# Design review: a two-helix minibinder for a GntR family regulator

A methionine marked the middle of the site on the target, a GntR family transcriptional regulator from Anaerococcus. Leucines from both helices of the 63-residue starting binder rested against it. All structures and binding effects described here were predicted by computation, and none was measured in an experiment.

Target sequence: MFELNPNSDTPLYMQIVEQTKLAIAKGYFRNGDKYPSVRELSRELLINQATVSKAFKELDKQGIIETKAGIGTFISFDDSKISERIKEMSKKLQDDLIEARYLGITLDEIIAMYEKAGDYNDR

Starting binder: SEIDEALEKLIDTIQESIDVLEEEIADLEDAGDDDSLEYYIDRNLLEELKDAKEAVIERRRQQ

This is the structural model for those sequences.
């Protein structure tokens, strides 16, 4: 999930912030999902807790996470514009996909196109 | 063929979405908003739409 480069000009704490935004953009984190604790992320990434705490402060400042006392830290951002854009794009595509299925493009072919697009993104 | 026309229509719809999204991204860049979560999401969505378009083009070629 997180790929950190200690040799980058970007500080490690900012790399965590950037990778978190990228994970959200790619759908690996969704609004309301539990985010790892400082301790958990420090262990997973082999980075001291001070650096991870700095990343948490920045993510909170940007309105990306929320810590609920005694419960944990969660992905929490305003997704109203994003949800509306996705609805608009989905509506346009849905009509064309329905027509394509009617004309003989199978569900398996539609799924294969979707999976192929995801493979391109991983490059 | 009807399948070929359906795939072309799908390509055109994806392209329309690409064009709209490129404009939104340019507006964010002009505002200096190239580090926000919205920018990251829009950039990733743009890449996904371009990949989807290419996948549909390839499927059309295999007609």
């Amino acid at each position: 999930m997180f790929e950190l480069n200690p040799n980058s000009d970007t500080p490690l704490y900012m790399q965590i912030v950037e990778q978190t935004k990228l994970a959200i953009a790619k759908g690996y984190f969704r609004n309301g999902d539990k985010y790892p604790s400082v301790r958990e992320l420090s262990r997973e990434l082999l980075i001291n807790q001070a650096t991870v705490s700095k990343a948490f402060k920045e993510l909170d400042k940007q309105g990306i996470i929320e810590t609920k006392a005694g419960i944990g830290t969660f992905i929490s951002f305003d997704d109203s514009k994003i949800s509306e854009r996705i609805k608009e794009m989905s509506k346009k595509l849905q009509d064309d996909l329905i027509e394509a299925r009617y004309l003989g493009i199978t569900l398996d072919e539609i799924i294969a196109m979707y999976e192929k697009a995801g493979d391109y993104n991983d490059r | 063929s009807e399948i070929d026309e359906a795939l072309e229509k799908l390509i055109d719809t994806i392209q329309e979405s690409i064009d709209v999204l490129e404009e939104e991204i340019a507006d964010l860049e002009d505002a200096g908003d190239d580090d926000s979560l919205e920018y990251y999401i829009d950039r990733n969505l743009l890449e996904e739409l371009k990949d989807a378009k290419e996948a549909v083009i390839e499927r059309r070629r295999q007609q």

A script chose the binder mutations. Each variant was built on and compared with the current lead, the best design up to that point.

## Helix 1 and the stretch around the loop

Variant 1 combined L10I, I14L and A55G. L10 had grazed the target's L93 and D96, I14 had grazed L93, and A55 had rested on target K116. The result was a better predicted binder and became the current lead. I10 now packed against target D96, while L14 and G55 made only glancing contacts. Isoleucine's branched shape may have fitted better, though its effect was not isolated.

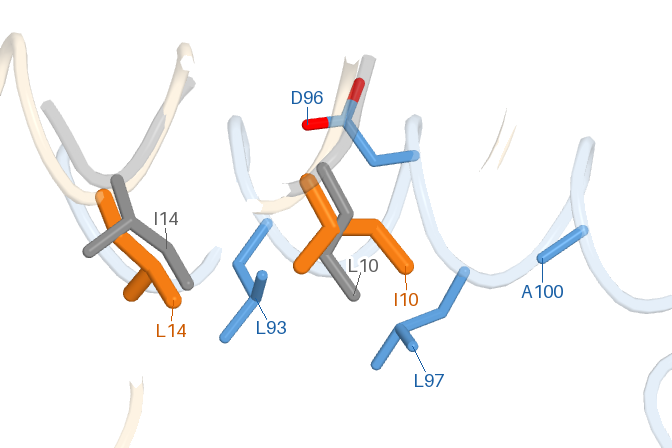
L10I and I14L beside target L93, D96, L97 and A100, with old side chains gray, new ones orange and target residues blue. The close-ups each come from a single predicted structure, whose polar contacts are dashed; a bond that most other predictions lack is treated as absent in the text.

Variant 2 carried I10R, S36Y and N44Y. I10 had lain against target D96, and loop residue S36 had brushed target K21. N44 had touched target A25 and K26, hydrogen-bonding to the A25 backbone. By the model, this variant was far less likely to bind, and it was dropped. It could not be placed reliably on the target, so crowding by the larger side chains was only a guess.

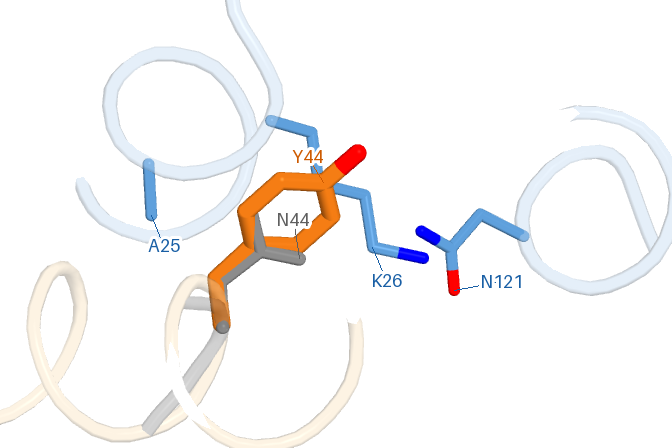
N44Y, overlaid on the earlier pose, near target A25, K26 and N121.

Variant 3 made Y40T, I41Q and D51G in helix 2. On the target, Y40 had covered E18, K21 and L22, I41 had met A25 and I82, and D51 had met A117. A much poorer predicted binder resulted, and the current lead stayed. No dependable pose emerged, but putting a polar glutamine against nonpolar A25 and I82 was one plausible cost.

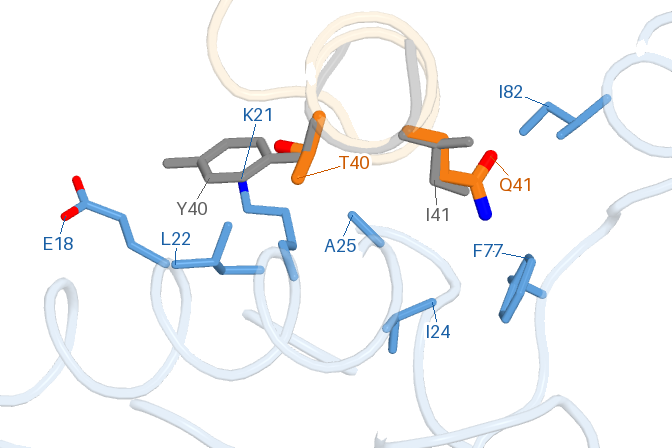
Y40T and I41Q, overlaid on the earlier pose, near target K21, L22, A25 and I82.

## Helix 2 and the target's last helix

Variant 4 paired D42L with A52F. D42 had formed a salt bridge with target R85, and A52 had scarcely reached target A117. The model rated it more likely to bind, and both mutations were kept. L42 found no stable partner, whereas F52 packed against target L93, M113 and Y114. Burying an aromatic ring in that hydrophobic patch probably outweighed the lost salt bridge.

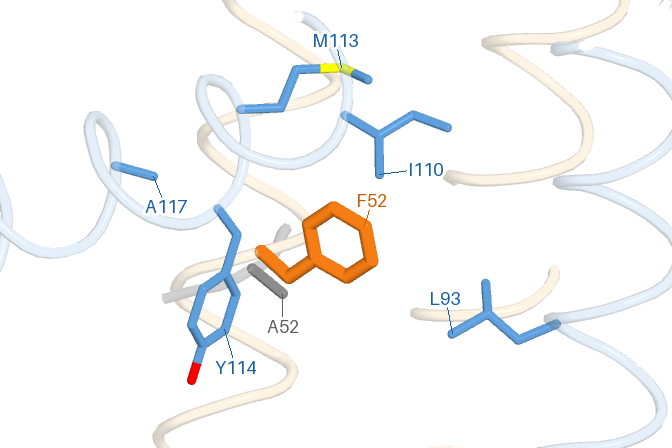
A52F among target L93, I110, M113, Y114 and A117.

Variant 5 tried S17G, V20P and D51G. S17 had rested on target M89, V20 had skimmed target R85, and D51 now hydrogen-bonded to target N121. Predicted binding was about the same, so the current lead stood. G17 and G51 kept faint contacts, and P20 had no steady one. Glycine and proline usually destabilize helices, and the contacts did not explain their tolerance here.

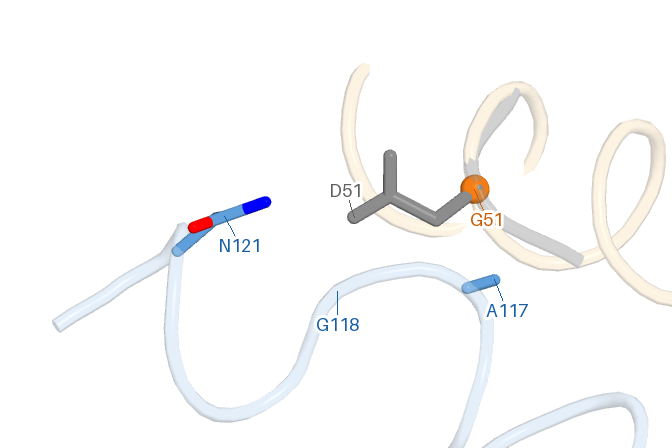
D51G beside target A117, G118 and N121.

Variant 6 joined L14I and E38L to D51G. The old residues had contacted the target's L93, I82 and N121, respectively. It was about as likely to bind, by the model, and was not adopted. I14 loosened against L93, L38 held on to I82, and G51 only brushed target M113. The hydrogen bond from D51 appeared dispensable.

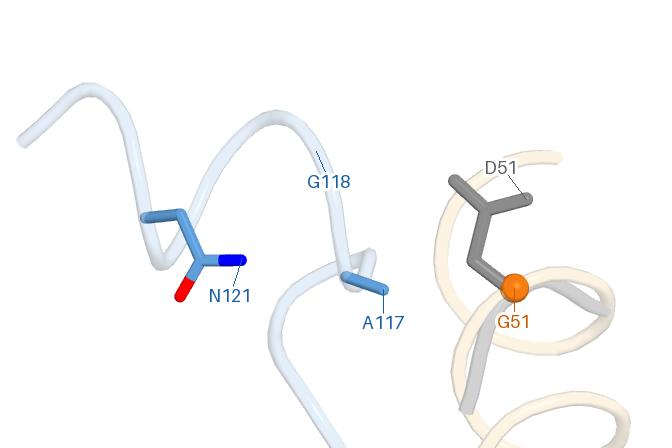
D51G with target A117, G118 and N121 nearby.

## The middle of helix 2

Variant 7 introduced L42A, N44H and D51G. L42 had lacked a steady partner, while N44 and D51 had hydrogen-bonded to the target's A25 backbone and N121, respectively. This better predicted binder took over as the current lead. A42 packed against target I86, and H44 stayed on target A25 and K26, although both hydrogen bonds were gone. The binder also shifted, bringing its A6 and L7 onto target L103 and its I10 onto target E99. Smaller side chains at 42 and 51 may have allowed it to settle differently.

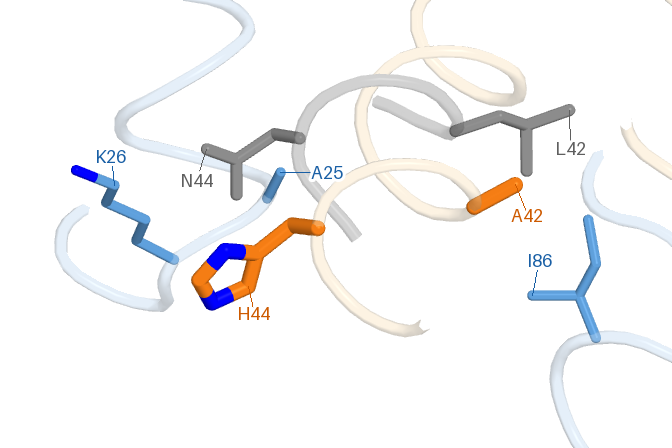
N44H and L42A with target A25, K26 and I86.

Variant 8 comprised E38L, E47S and K50Q. E38 had lain against target I82 and I86 and hydrogen-bonded to the S83 backbone. E47 had grazed target A117, and K50 had made no lasting contact. The variant was less likely to bind, by the model, and was set aside. L38 retained only I82, and helix 1 slipped back to its earlier contacts. Leucine cannot replace glutamate's hydrogen bond, which had not yet formed when E38L was tolerated in variant 6. That might explain the difference.

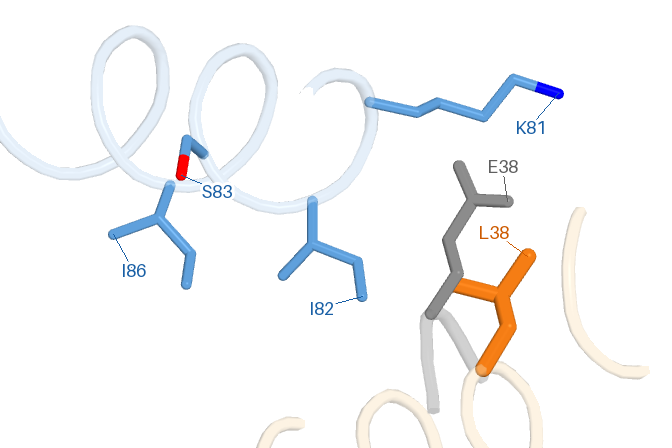
E38L beside target K81, I82, S83 and I86.

## The surface around target L93

Variant 9 coupled L14I with F52A. L14 had touched target D96, and F52 had sat among target L93, D96, L97, A100 and M113. Predicted binding fell sharply, and neither mutation was kept. I14 had no steady contact, A52 hardly reached target A117, and the pose moved. Since L14I had been tolerated earlier, the missing ring was the likelier cause.

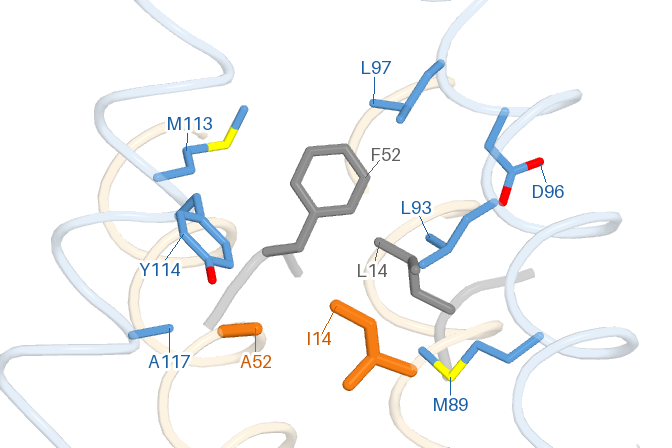
F52A and L14I near target L93, D96, L97, M113 and A117.

Variant 10 restored starting residues through H44N, G51D and F52A. H44 had rested on target A25 and K26, G51 had skimmed target M113 and A117, and F52 had filled the patch around target L93. It proved a far poorer predicted binder and was discarded. N44 regained its hydrogen bond, but D51 and A52 only grazed A117, and the binder shifted. The polar bond apparently could not make up for the lost hydrophobic burial.

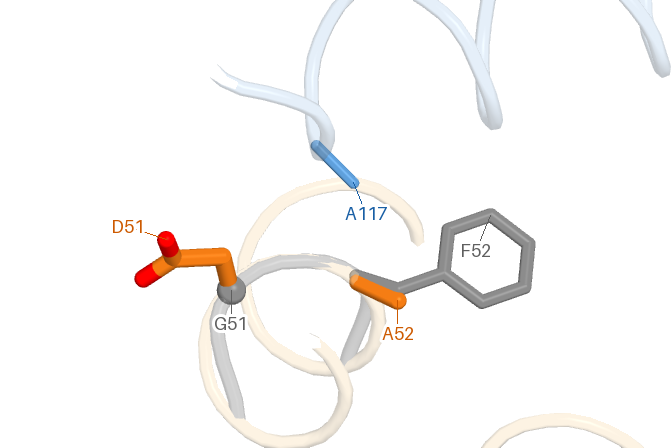
F52A and G51D near target A117, with the old binder overlaid on the new pose.

## Helix 1 and the start of helix 2

Variant 11 brought D4A, T13S and Y40V. D4 had no regular partner, T13 had leaned on target D96, and Y40 had spanned target E18, K21 and L22. By the model it was more likely to bind, and it became the current lead. S13 hydrogen-bonded to D96, V40 kept K21 and L22, and A4 remained unengaged. Binder E16 also gained a salt bridge with target K92. The added polar pairings may have helped, and the ring at 40 seemed unnecessary.

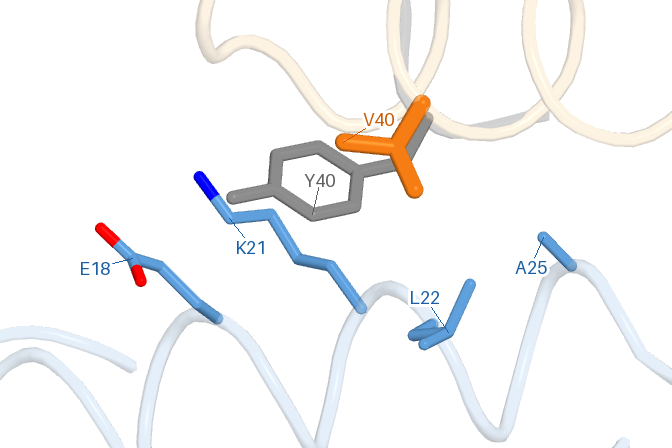
Y40V beside target E18, K21, L22 and A25.

Variant 12 put A6Y, I10N and S17F into helix 1. On the target, A6 had met L103, I10 had met E99 and A100, and S17 had brushed M89 and K92. The model judged it far less likely to bind, leaving the current lead in place. Without a trustworthy pose, there were no contacts to interpret. The rings may have crowded a close-fitting face, or asparagine may have weakened its nonpolar packing.

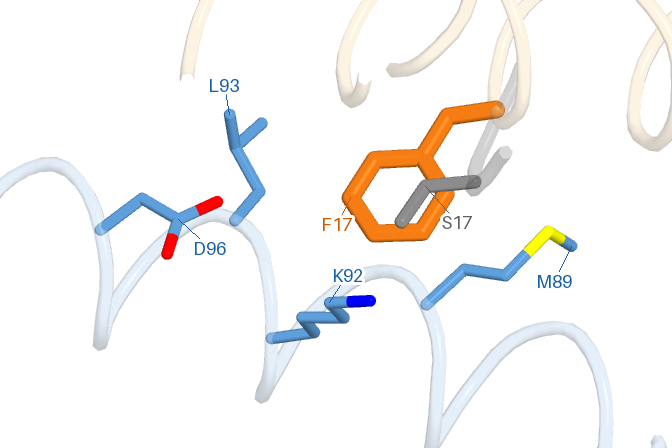
S17F near target M89, K92, L93 and D96.

## The surface around target M89

Variant 13 contained H44Q, L45F and E48K. The old residues had packed, in turn, against the target's A25 and K26, its M89 and S90, and its Y114. This was a much poorer predicted binder and was not retained. Q44 added target L22 and F45 added target L93, but K48 made only slight contacts, and binder E38 lost its bond to target S83. Either the bulk at 45 or the charge reversal at 48 could have been responsible.

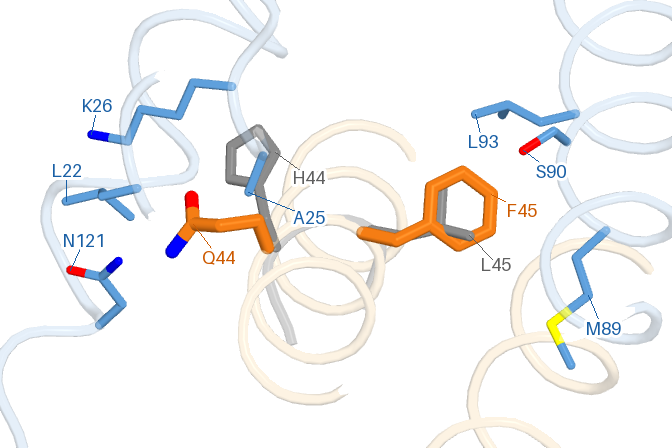
L45F and H44Q with target L22, A25, K26, M89, S90 and L93.

Variant 14 consisted of A42L and L45I. A42 had touched target I86, and L45 had lain on target M89 and S90. Binding became far less likely, by the model, so the current lead held. L42 moved to target I82 and I45 to I86, while helix 1 returned to its older contacts. Leucine at 42 had been acceptable in the earlier pose, so it may have favored that seating, while isoleucine's different branching may have cost the M89 contact.

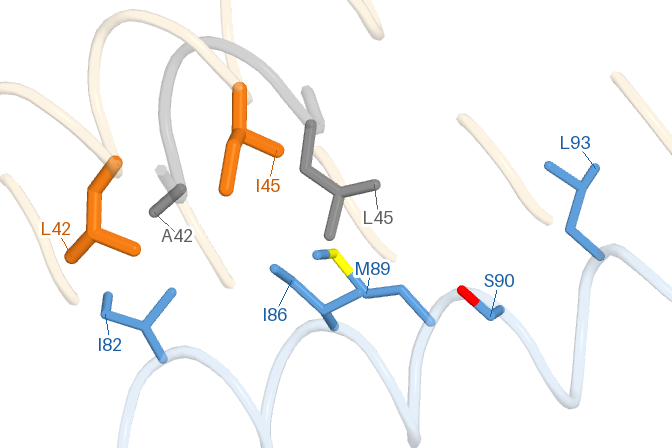
L45I and A42L near target I82, I86, M89, S90 and L93.

Variant 15 applied S13K, S17D and E47M. S13 had hydrogen-bonded to target D96, and S17 had skimmed target M89 and K92. E47 had packed against target A117 and N121, hydrogen-bonding to the latter. It was rejected as a far poorer predicted binder. K13 and M47 had no steady partners, D17 lay against M89, and binder E16 lost its salt bridge. The broken polar pairings, along with a charge placed against methionine, probably contributed.

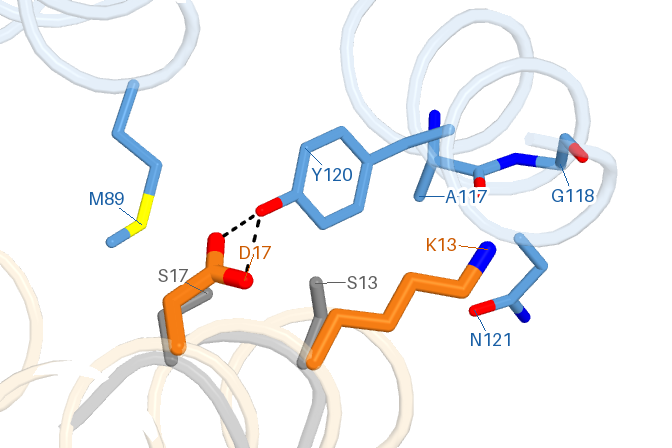
S17D and S13K, with target M89, A117, Y120 and N121 drawn and the old binder overlaid on the new pose.

Variant 16 used I41L, L45F and R59K. I41 had contacted target A25 and I82, and L45 target M89 and S90. R59 had rested on target I105, with a hydrogen bond to the G104 backbone and a salt bridge to E109. The model found it much less likely to bind, and it went no further. L41 added target I24 and F45 added target L93, but K59 kept only I105. Binder E38 lost its S83 bond, as in variant 13, suggesting that a ring at 45 disturbed the fit nearby.

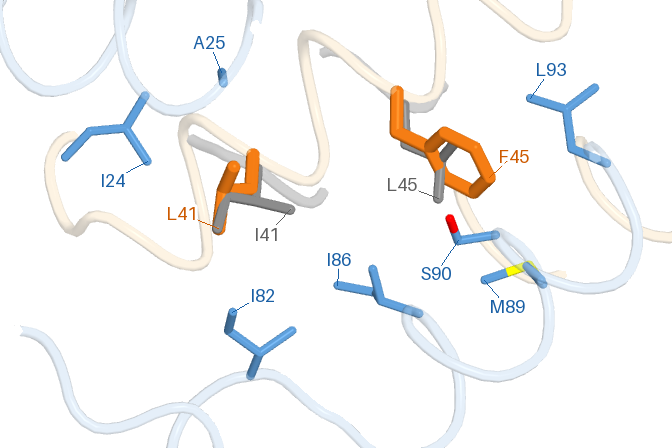
L45F and I41L among target I24, A25, I82, M89, S90 and L93.

## The whole interface

Variant 11 was the best design overall and a far better predicted binder than the start. It carried D4A, L10I, T13S, I14L, Y40V, D42A, N44H, D51G, A52F and A55G.

Final binder: SEIAEALEKIIDSLQESIDVLEEEIADLEDAGDDDSLEYVIARHLLEELKGFKEGVIERRRQQ

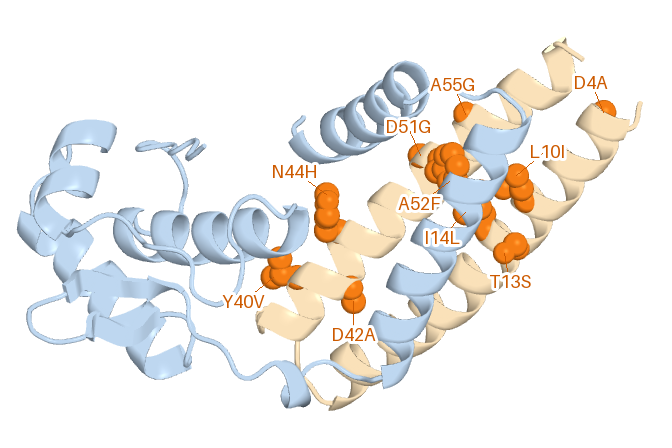
The final complex, with the target pale blue, the binder pale orange and side chains that differ from the start as orange spheres.

The predictions most clearly favored a large hydrophobic residue at binder position 52, here phenylalanine among target L93, L97, A100 and M113. Elsewhere they favored aliphatic side chains of modest size on the binder: isoleucine at 10 and 41, leucine at 45 against target M89, and alanine at 42 against target I86. The preferred polar links joined binder S13, E16, E38, E47 and R59 to target D96, K92, S83, N121 and E109, respectively. Binder positions 40 and 51 could be made smaller.

The predictions argued against removing the ring at 52, replacing leucine at 45 with phenylalanine or isoleucine, putting polar residues at 10 or 41, and breaking those polar links. Every variant combined mutations, so each of these preferences remained an inference about predicted binding.